# An antibody Fv against a Planctomycetota helix-turn-helix protein

The target was a helix-turn-helix domain-containing protein from Planctomycetota.

Target sequence: MNAWKRWLMQNNADNKLLLNVREAAGLLGISRSFLYELTAKPDFPVPPIQIGAKIMFNKRKWLKWIEMDCPKTREKFEQLQKVGK

Starting Fv, with heavy (H:) and light (L:) chains each numbered sequentially: VH: EVQLQESGPSLVKPSQTLSLTCSVTGDSITEGFYSWIRKFPGNKLEYMGYIDSEGETDYHPSLKSRISITRDTSKNQYYLQLNSVTTEDTATYYCASLRNLVWGAGTTVTVSS VL: DIVLTQSPATLSVTPGDSVSLSCRASQSILGALHWYQQKSHESPRLLIKYAEKRESGIPSRFSGSGSGTDFTLSINSVETEDFGMYFCQQDYRDLKTFGGGTKLEIK

The predicted pose of the binder on its target:
Amino acid sequence: MNAWKRWLMQNNADNKLLLNVREAAGLLGISRSFLYELTAKPDFPVPPIQIGAKIMFNKRKWLKWIEMDCPKTREKFEQLQKVGK
Amino acid sequence: EVQLQESGPSLVKPSQTLSLTCSVTGDSITEGFYSWIRKFPGNKLEYMGYIDSEGETDYHPSLKSRISITRDTSKNQYYLQLNSVTTEDTATYYCASLRNLVWGAGTTVTVSS
Amino acid sequence: DIVLTQSPATLSVTPGDSVSLSCRASQSILGALHWYQQKSHESPRLLIKYAEKRESGIPSRFSGSGSGTDFTLSINSVETEDFGMYFCQQDYRDLKTFGGGTKLEIK
Repeated sequence: MNAWKRWLMQNNADNKLLLNVREAAGLLGISRSFLYELTAKPDFPVPPIQIGAKIMFNKRKWLKWIEMDCPKTREKFEQLQKVGK
Repeated sequence: EVQLQESGPSLVKPSQTLSLTCSVTGDSITEGFYSWIRKFPGNKLEYMGYIDSEGETDYHPSLKSRISITRDTSKNQYYLQLNSVTTEDTATYYCASLRNLVWGAGTTVTVSS
Repeated sequence: DIVLTQSPATLSVTPGDSVSLSCRASQSILGALHWYQQKSHESPRLLIKYAEKRESGIPSRFSGSGSGTDFTLSINSVETEDFGMYFCQQDYRDLKTFGGGTKLEIK
């Protein structure tokens, strides 16, 4: 079982609904600073959620976005989800 | 505009602790990632670690046992402590914003008896 | 660690020449690469962020390109103020690493 699948099982079992920046970047294997750059784009597929001074991400959408091979735009991500229904 | 300025001693004796201060203007240190970077004689750059917007730190593995990065948000300053220094720690030390990609002027620290 | 290899180590040119500096990563870093200029006794100055985004105030003769493992900094018509050291830095992992530098010097 690879690290990605292990993380998935742990997080699903914990009923966690949001990811912080460290967790979201870790799932992509990238730096937090690079994650901030990527997610600052207005059309980034999984918009950040502002909670106080922190940004977080919807876990289900983040995992789905990765599962669909990280489409570059929100429009394409939404189109792929409709087709996958 | 973000500006960073290092301050501290220019000479430290072996086995002592190197302590540096970075004063930040033009941005709050709670709004980004702030780091320490050093340049050795011979122009090699080494990233030492950072403190993030929440005050959490991450350190270069080779330094993890003797480095500490802390902050004082009321002064908008962050600090480097490097314990048990040797002559191999002689370098120019920079503070830097990882989000704005802006560096301080640098301060040269010599470790010598 | 992600190793960045810069080449050439030294580049001797006459003002007015156009040059290219190479930075090659030991693994894909997508576009997470920055270019800095450093002159003697000065702090590094950001030129290009995220492979191709020229920083505000940087002359248009500087440009960056590449993604994945191979990156290039280009200087079109080198000016006397451009001589100095050039470093690349990856921002793909939290453990940042730097290239060994390219010295741009007058022929």

Every structure and binding outcome here was predicted from a modeled interface, and none was measured.

## The light-chain contacts and the Tyr36 edge

The first step paired L:Tyr50Asn with L:Arg93Lys. The tyrosine lay against the target's Phe34 and Glu37, and the arginine hydrogen-bonded to the backbone of target Gly29. Following these substitutions, the Fv was predicted to bind less tightly than the starting design. It could not be placed reliably, and the two effects could not be separated.

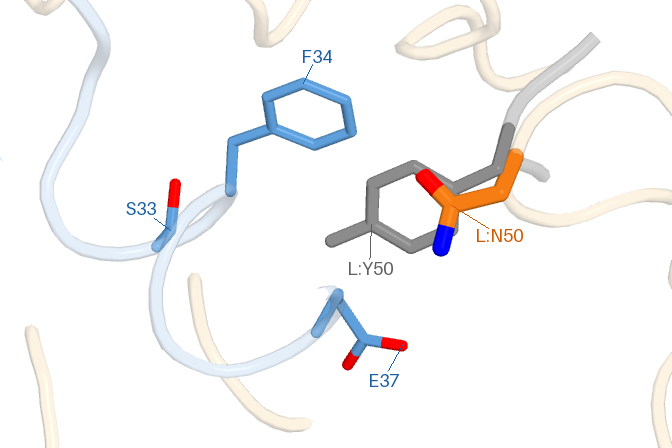
L:Tyr50Asn, with the old side chain gray, the new one orange, and target Ser33, Phe34 and Glu37 blue. Only one of the repeated predictions is pictured each time, with dashes for its possible hydrogen bonds; the text counts only contacts that most of the models share.

Next, H:Arg99Tyr replaced a residue with no steady target contact. The modeled complex suggested essentially unchanged binding, and the substitution was set aside. The tyrosine reached target Ser33 and Tyr36, but H:Glu54 stopped packing against target Lys54, perhaps offsetting the gain.

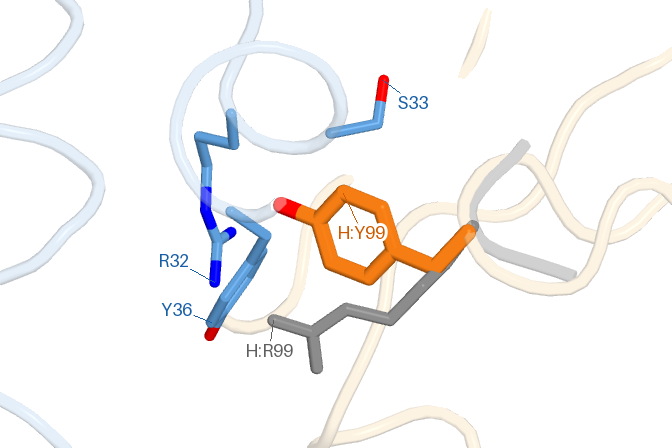
H:Arg99Tyr near target Arg32, Ser33 and Tyr36, with the old binder laid onto the new pose.

L:Tyr50His put a smaller ring in place of the one resting on target Phe34 and Glu37. It was expected to weaken binding. No dependable pose emerged, but histidine may have covered that surface poorly.

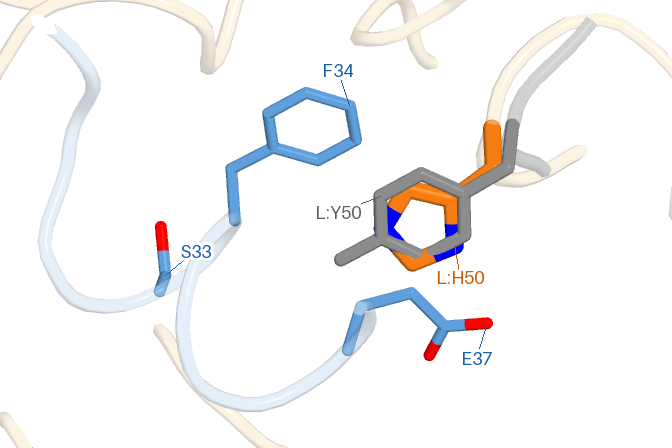
L:Tyr50His beside target Ser33, Phe34 and Glu37.

H:Phe33Trp enlarged a ring that touched target Arg32 and Tyr36. With it in place, the modeled binder appeared only to match the starting design, which was retained. Tryptophan kept the Tyr36 contact but left Arg32, and H:Glu54 again lost its packing with target Lys54.

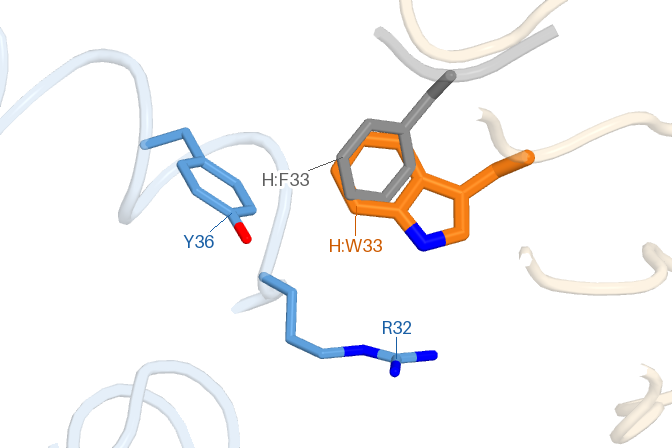
H:Phe33Trp beside target Arg32 and Tyr36.

## The light-chain salt bridges

L:Lys53Glu and L:Asp94Val came together. The lysine paired with target Glu37, while the aspartate touched target Ser31 and held Arg32 by both a salt bridge and a backbone hydrogen bond. The variant was predicted to bind less tightly, and its position was uncertain. Removing both charge pairs was the likely cause, though neither substitution was tested alone.

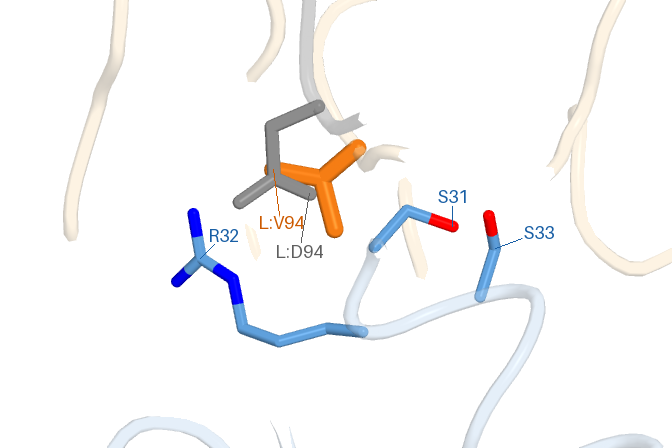
L:Asp94Val near target Ser31, Arg32 and Ser33, with the variant laid onto the earlier design's pose.

L:Asp94Glu lengthened that same acid beside target Ser31 and Arg32 by one methylene. The model suggested tighter binding, and this became the best design so far. Glutamate kept the Ser31 contact and the salt bridge, although the backbone hydrogen bond was absent from this model. Its reach may have suited Arg32 better, but the contacts alone did not explain the gain.

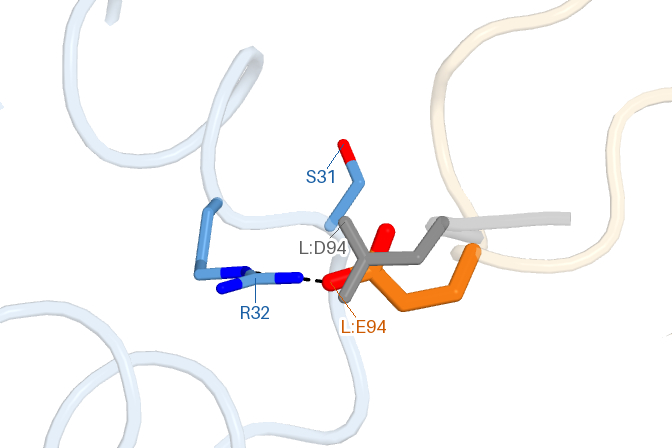
L:Asp94Glu beside target Ser31 and Arg32.

## The aromatic contacts at Phe34 and Tyr36

On that background, H:Arg99Tyr was combined with L:Tyr50His. H:Arg99 now grazed target Tyr36, and L:Tyr50 hydrogen-bonded to the target's Ser33 backbone as well as covering Phe34 and Glu37. The pair was expected to weaken binding and gave no trustworthy pose. The earlier single substitutions pointed to histidine as the likelier cause.

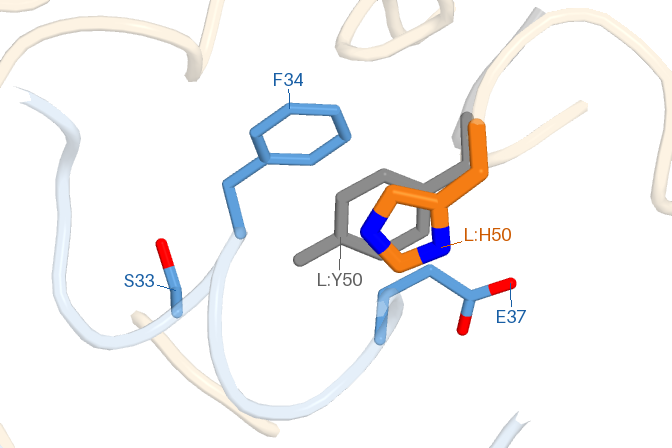
L:Tyr50His with target Ser33, Phe34 and Glu37.

L:Tyr50Glu exchanged the same tyrosine, over target Ser33, Phe34 and Glu37, for an acid. In the prediction, this binder underperformed the best design so far. Its contacts were unresolved, but a carboxylate would probably cover Phe34 poorly and repel Glu37.

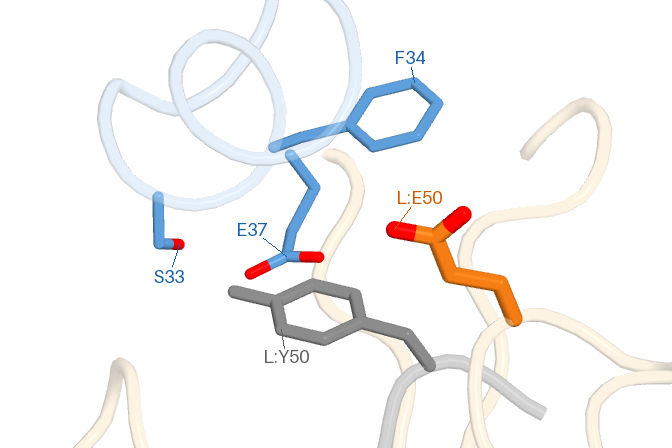
L:Tyr50Glu beside target Ser33, Phe34 and Glu37.

The next step joined H:Arg99Tyr, at the fringe of target Tyr36, with L:Tyr92Phe. L:Tyr92 leaned on target Ile30 and Phe34 and shared a main-chain hydrogen bond with Ser31. The variant was predicted to bind about as tightly as the best design so far and was not kept. H:Tyr99 settled against Tyr36, and L:Phe92 preserved its predecessor's contacts, suggesting that the hydroxyl there mattered little.

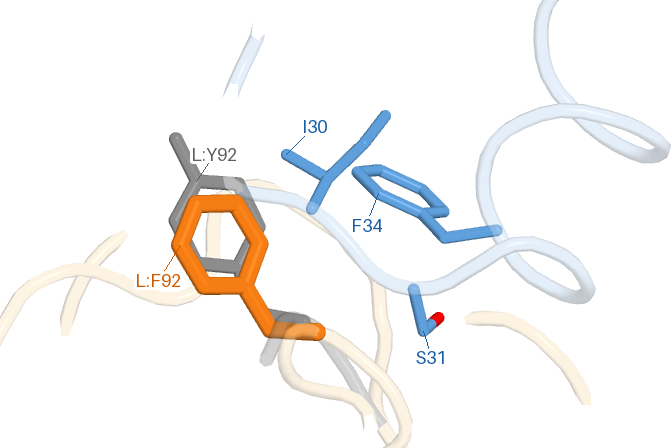
L:Tyr92Phe beside target Ile30, Ser31 and Phe34.

## Around Arg32 and Ser33

H:Ser53Asp added an acid at a CDR-H2 position with no consistent target contact. The modeled complex suggested tighter binding, and the substitution was carried forward. The aspartate only brushed target Arg32, so longer-range electrostatic attraction seemed a better explanation than packing.

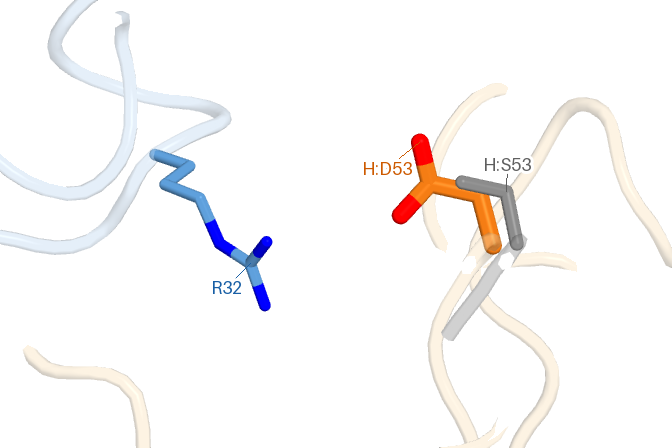
H:Ser53Asp beside target Arg32.

L:Tyr50His was then tried on this design, where the tyrosine still met target Ser33, Phe34 and Glu37. It was expected to weaken binding. Histidine touched and hydrogen-bonded to Glu37, but lost both Phe34 and the Ser33 backbone. A new polar bond apparently could not replace the reach and surface of tyrosine.

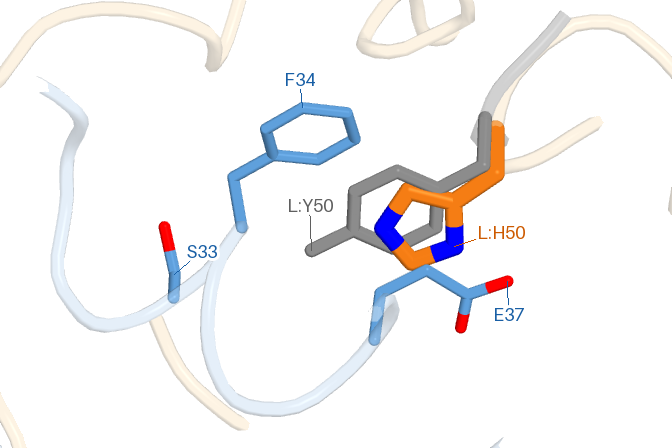
L:Tyr50His near target Ser33, Phe34 and Glu37.

H:Glu56Gln and L:Glu94Gly removed two acids. The first skimmed target Arg22, while the second touched target Ser31 and now held Arg32 by both side chain and backbone. The variant was predicted to bind far less tightly, with no reliable placement. Losing the richer contacts of L:Glu94 probably mattered more, and glycine may have loosened the loop, but neither substitution was isolated.

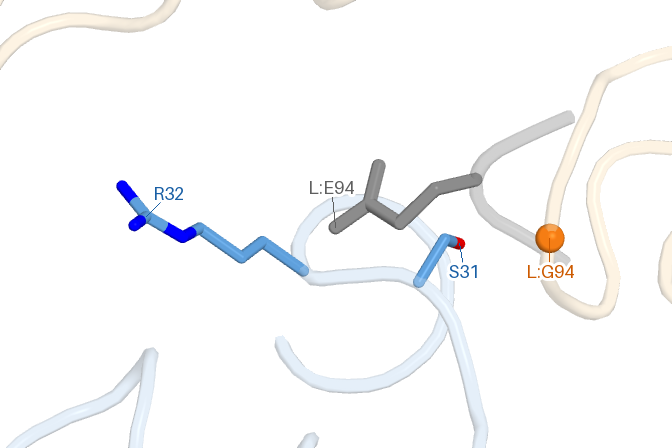
L:Glu94Gly beside target Ser31 and Arg32.

L:Asp91Arg reversed the charge of a residue that hydrogen-bonded to target Ser33 and, through its backbone, to Ser31. The modeled binder appeared to fall far short of the best design so far, and no clear pose was found. A long cation probably fitted badly in this small polar site, so near target Arg32.

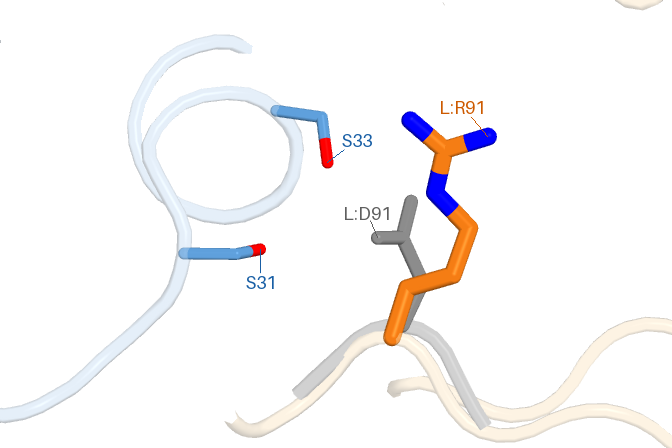
L:Asp91Arg near target Ser31 and Ser33, with the variant laid onto the earlier design's pose.

## The heavy-chain face and the Gly29 loop

H:Phe33Ile and H:Leu98Val trimmed two hydrophobic side chains. The phenylalanine lay against target Arg32, whereas the leucine had no stable target contact. Together they were expected to improve binding greatly, and both were kept. Isoleucine still packed against Arg32, which gained a salt bridge to H:Asp53 and lost its hydrogen bond to H:Tyr50. The smaller residues may have let the arginine settle nearer the acid, though neither could be credited alone.

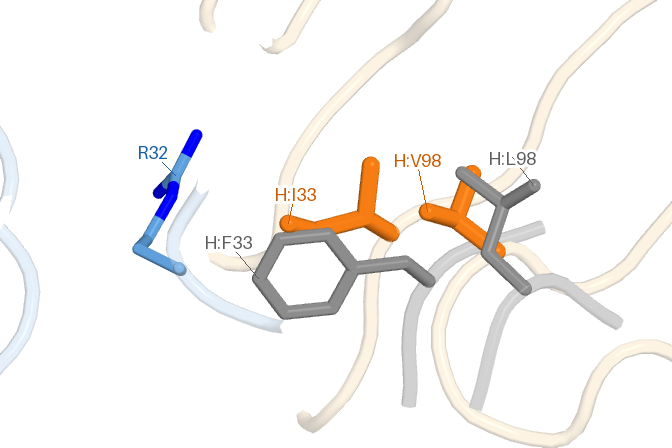
H:Phe33Ile and H:Leu98Val with target Arg32.

H:Asp53Trp and L:Arg93His replaced that new partner of target Arg32 and the hydrogen-bond donor to target Gly29. The Fv was predicted to bind less tightly. Tryptophan lay against Arg32 without balancing its charge, and histidine made only glancing contact with target Gly29 and Ser31. Either lost polar interaction could have been responsible.

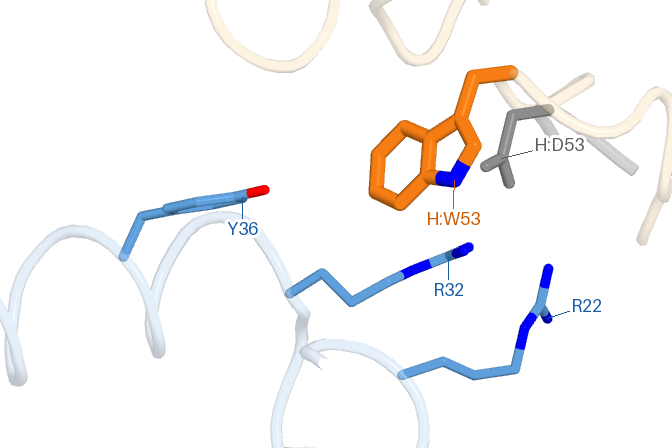
H:Asp53Trp near target Arg22, Arg32 and Tyr36.

H:Arg99Tyr was next paired with L:Arg93Lys. By now H:Arg99 rested on target Tyr36, while L:Arg93 still bonded to the target's Gly29 backbone. The model suggested tighter binding, and both were carried forward. Lysine kept the hydrogen bond, and tyrosine spread across target Arg32, Ser33 and Tyr36. This tyrosine had brought no gain earlier, so any benefit may have depended on the remodeled surroundings of Arg32; the lysine could also have contributed.

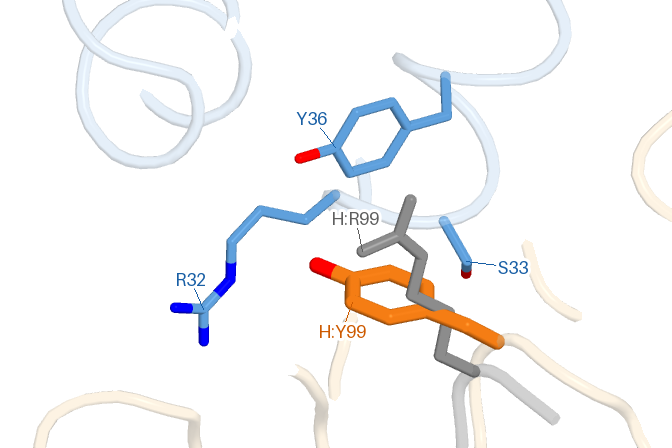
H:Arg99Tyr beside target Arg32, Ser33 and Tyr36.

H:Tyr50Gln replaced a heavy-chain ring that now only grazed target Arg32. It was expected to weaken binding. Glutamine made similarly faint contact, but the salt bridges shifted: H:Asp53 left target Arg32 for Lys54, H:Glu54 lost target Arg22, and H:Asp58 picked up both arginines. The tyrosine may therefore have helped organize the charged network around it.

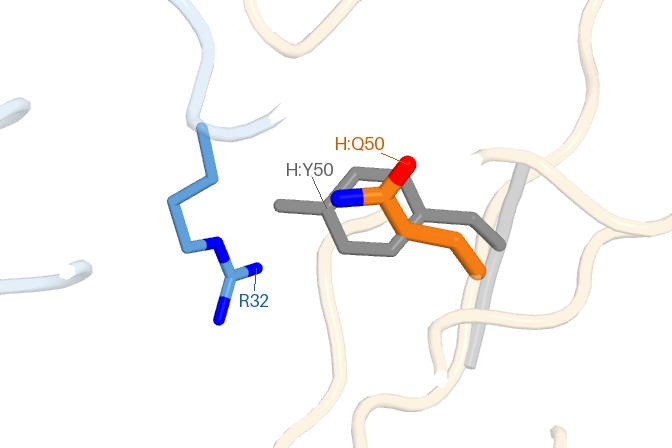
H:Tyr50Gln beside target Arg32.

## The whole interface

The best design overall carried H:Phe33Ile, H:Ser53Asp, H:Leu98Val, H:Arg99Tyr, L:Arg93Lys and L:Asp94Glu. Its interface was modeled with confidence, and it was predicted to bind far better than the start.

Final sequence: VH: EVQLQESGPSLVKPSQTLSLTCSVTGDSITEGIYSWIRKFPGNKLEYMGYIDDEGETDYHPSLKSRISITRDTSKNQYYLQLNSVTTEDTATYYCASVYNLVWGAGTTVTVSS VL: DIVLTQSPATLSVTPGDSVSLSCRASQSILGALHWYQQKSHESPRLLIKYAEKRESGIPSRFSGSGSGTDFTLSINSVETEDFGMYFCQQDYKELKTFGGGTKLEIK

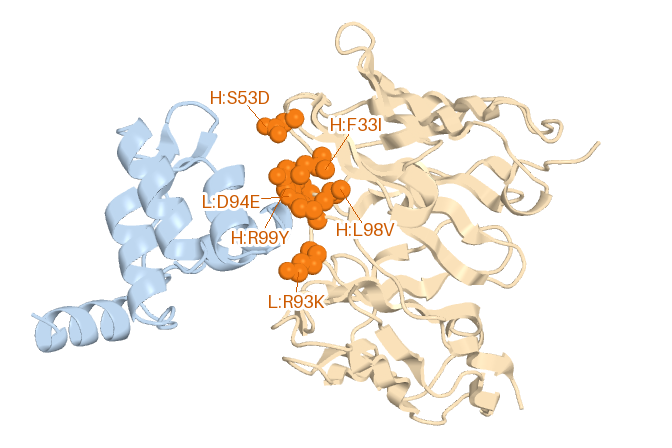
The final complex, with the target pale blue, the binder pale orange, and side chains that differ from the start as orange spheres.

The predictions favored surrounding target Arg32 with acids: H:Asp52, H:Asp53 and L:Glu94, where glutamate outdid aspartate. H:Asp52 and H:Glu54 also paired with target Arg22. For packing, they favored the smaller H:Ile33 and H:Val98 together, and then H:Tyr99 over target Arg32, Ser33 and Tyr36, accompanied by L:Lys93 bonding to target Gly29.

On the light chain, they favored L:Asp91 at the target's Ser31 and Ser33, and L:Lys53 opposite its Glu37. Target Phe34 was best covered by L:Tyr50 and an aromatic ring at L:92, alongside the unvaried L:Leu30 and L:Ala32. The models argued against smaller polar residues at L:50, against removing or reversing the acids around target Arg32 and Ser33, and against treating H:Tyr50 as dispensable because it made so little contact.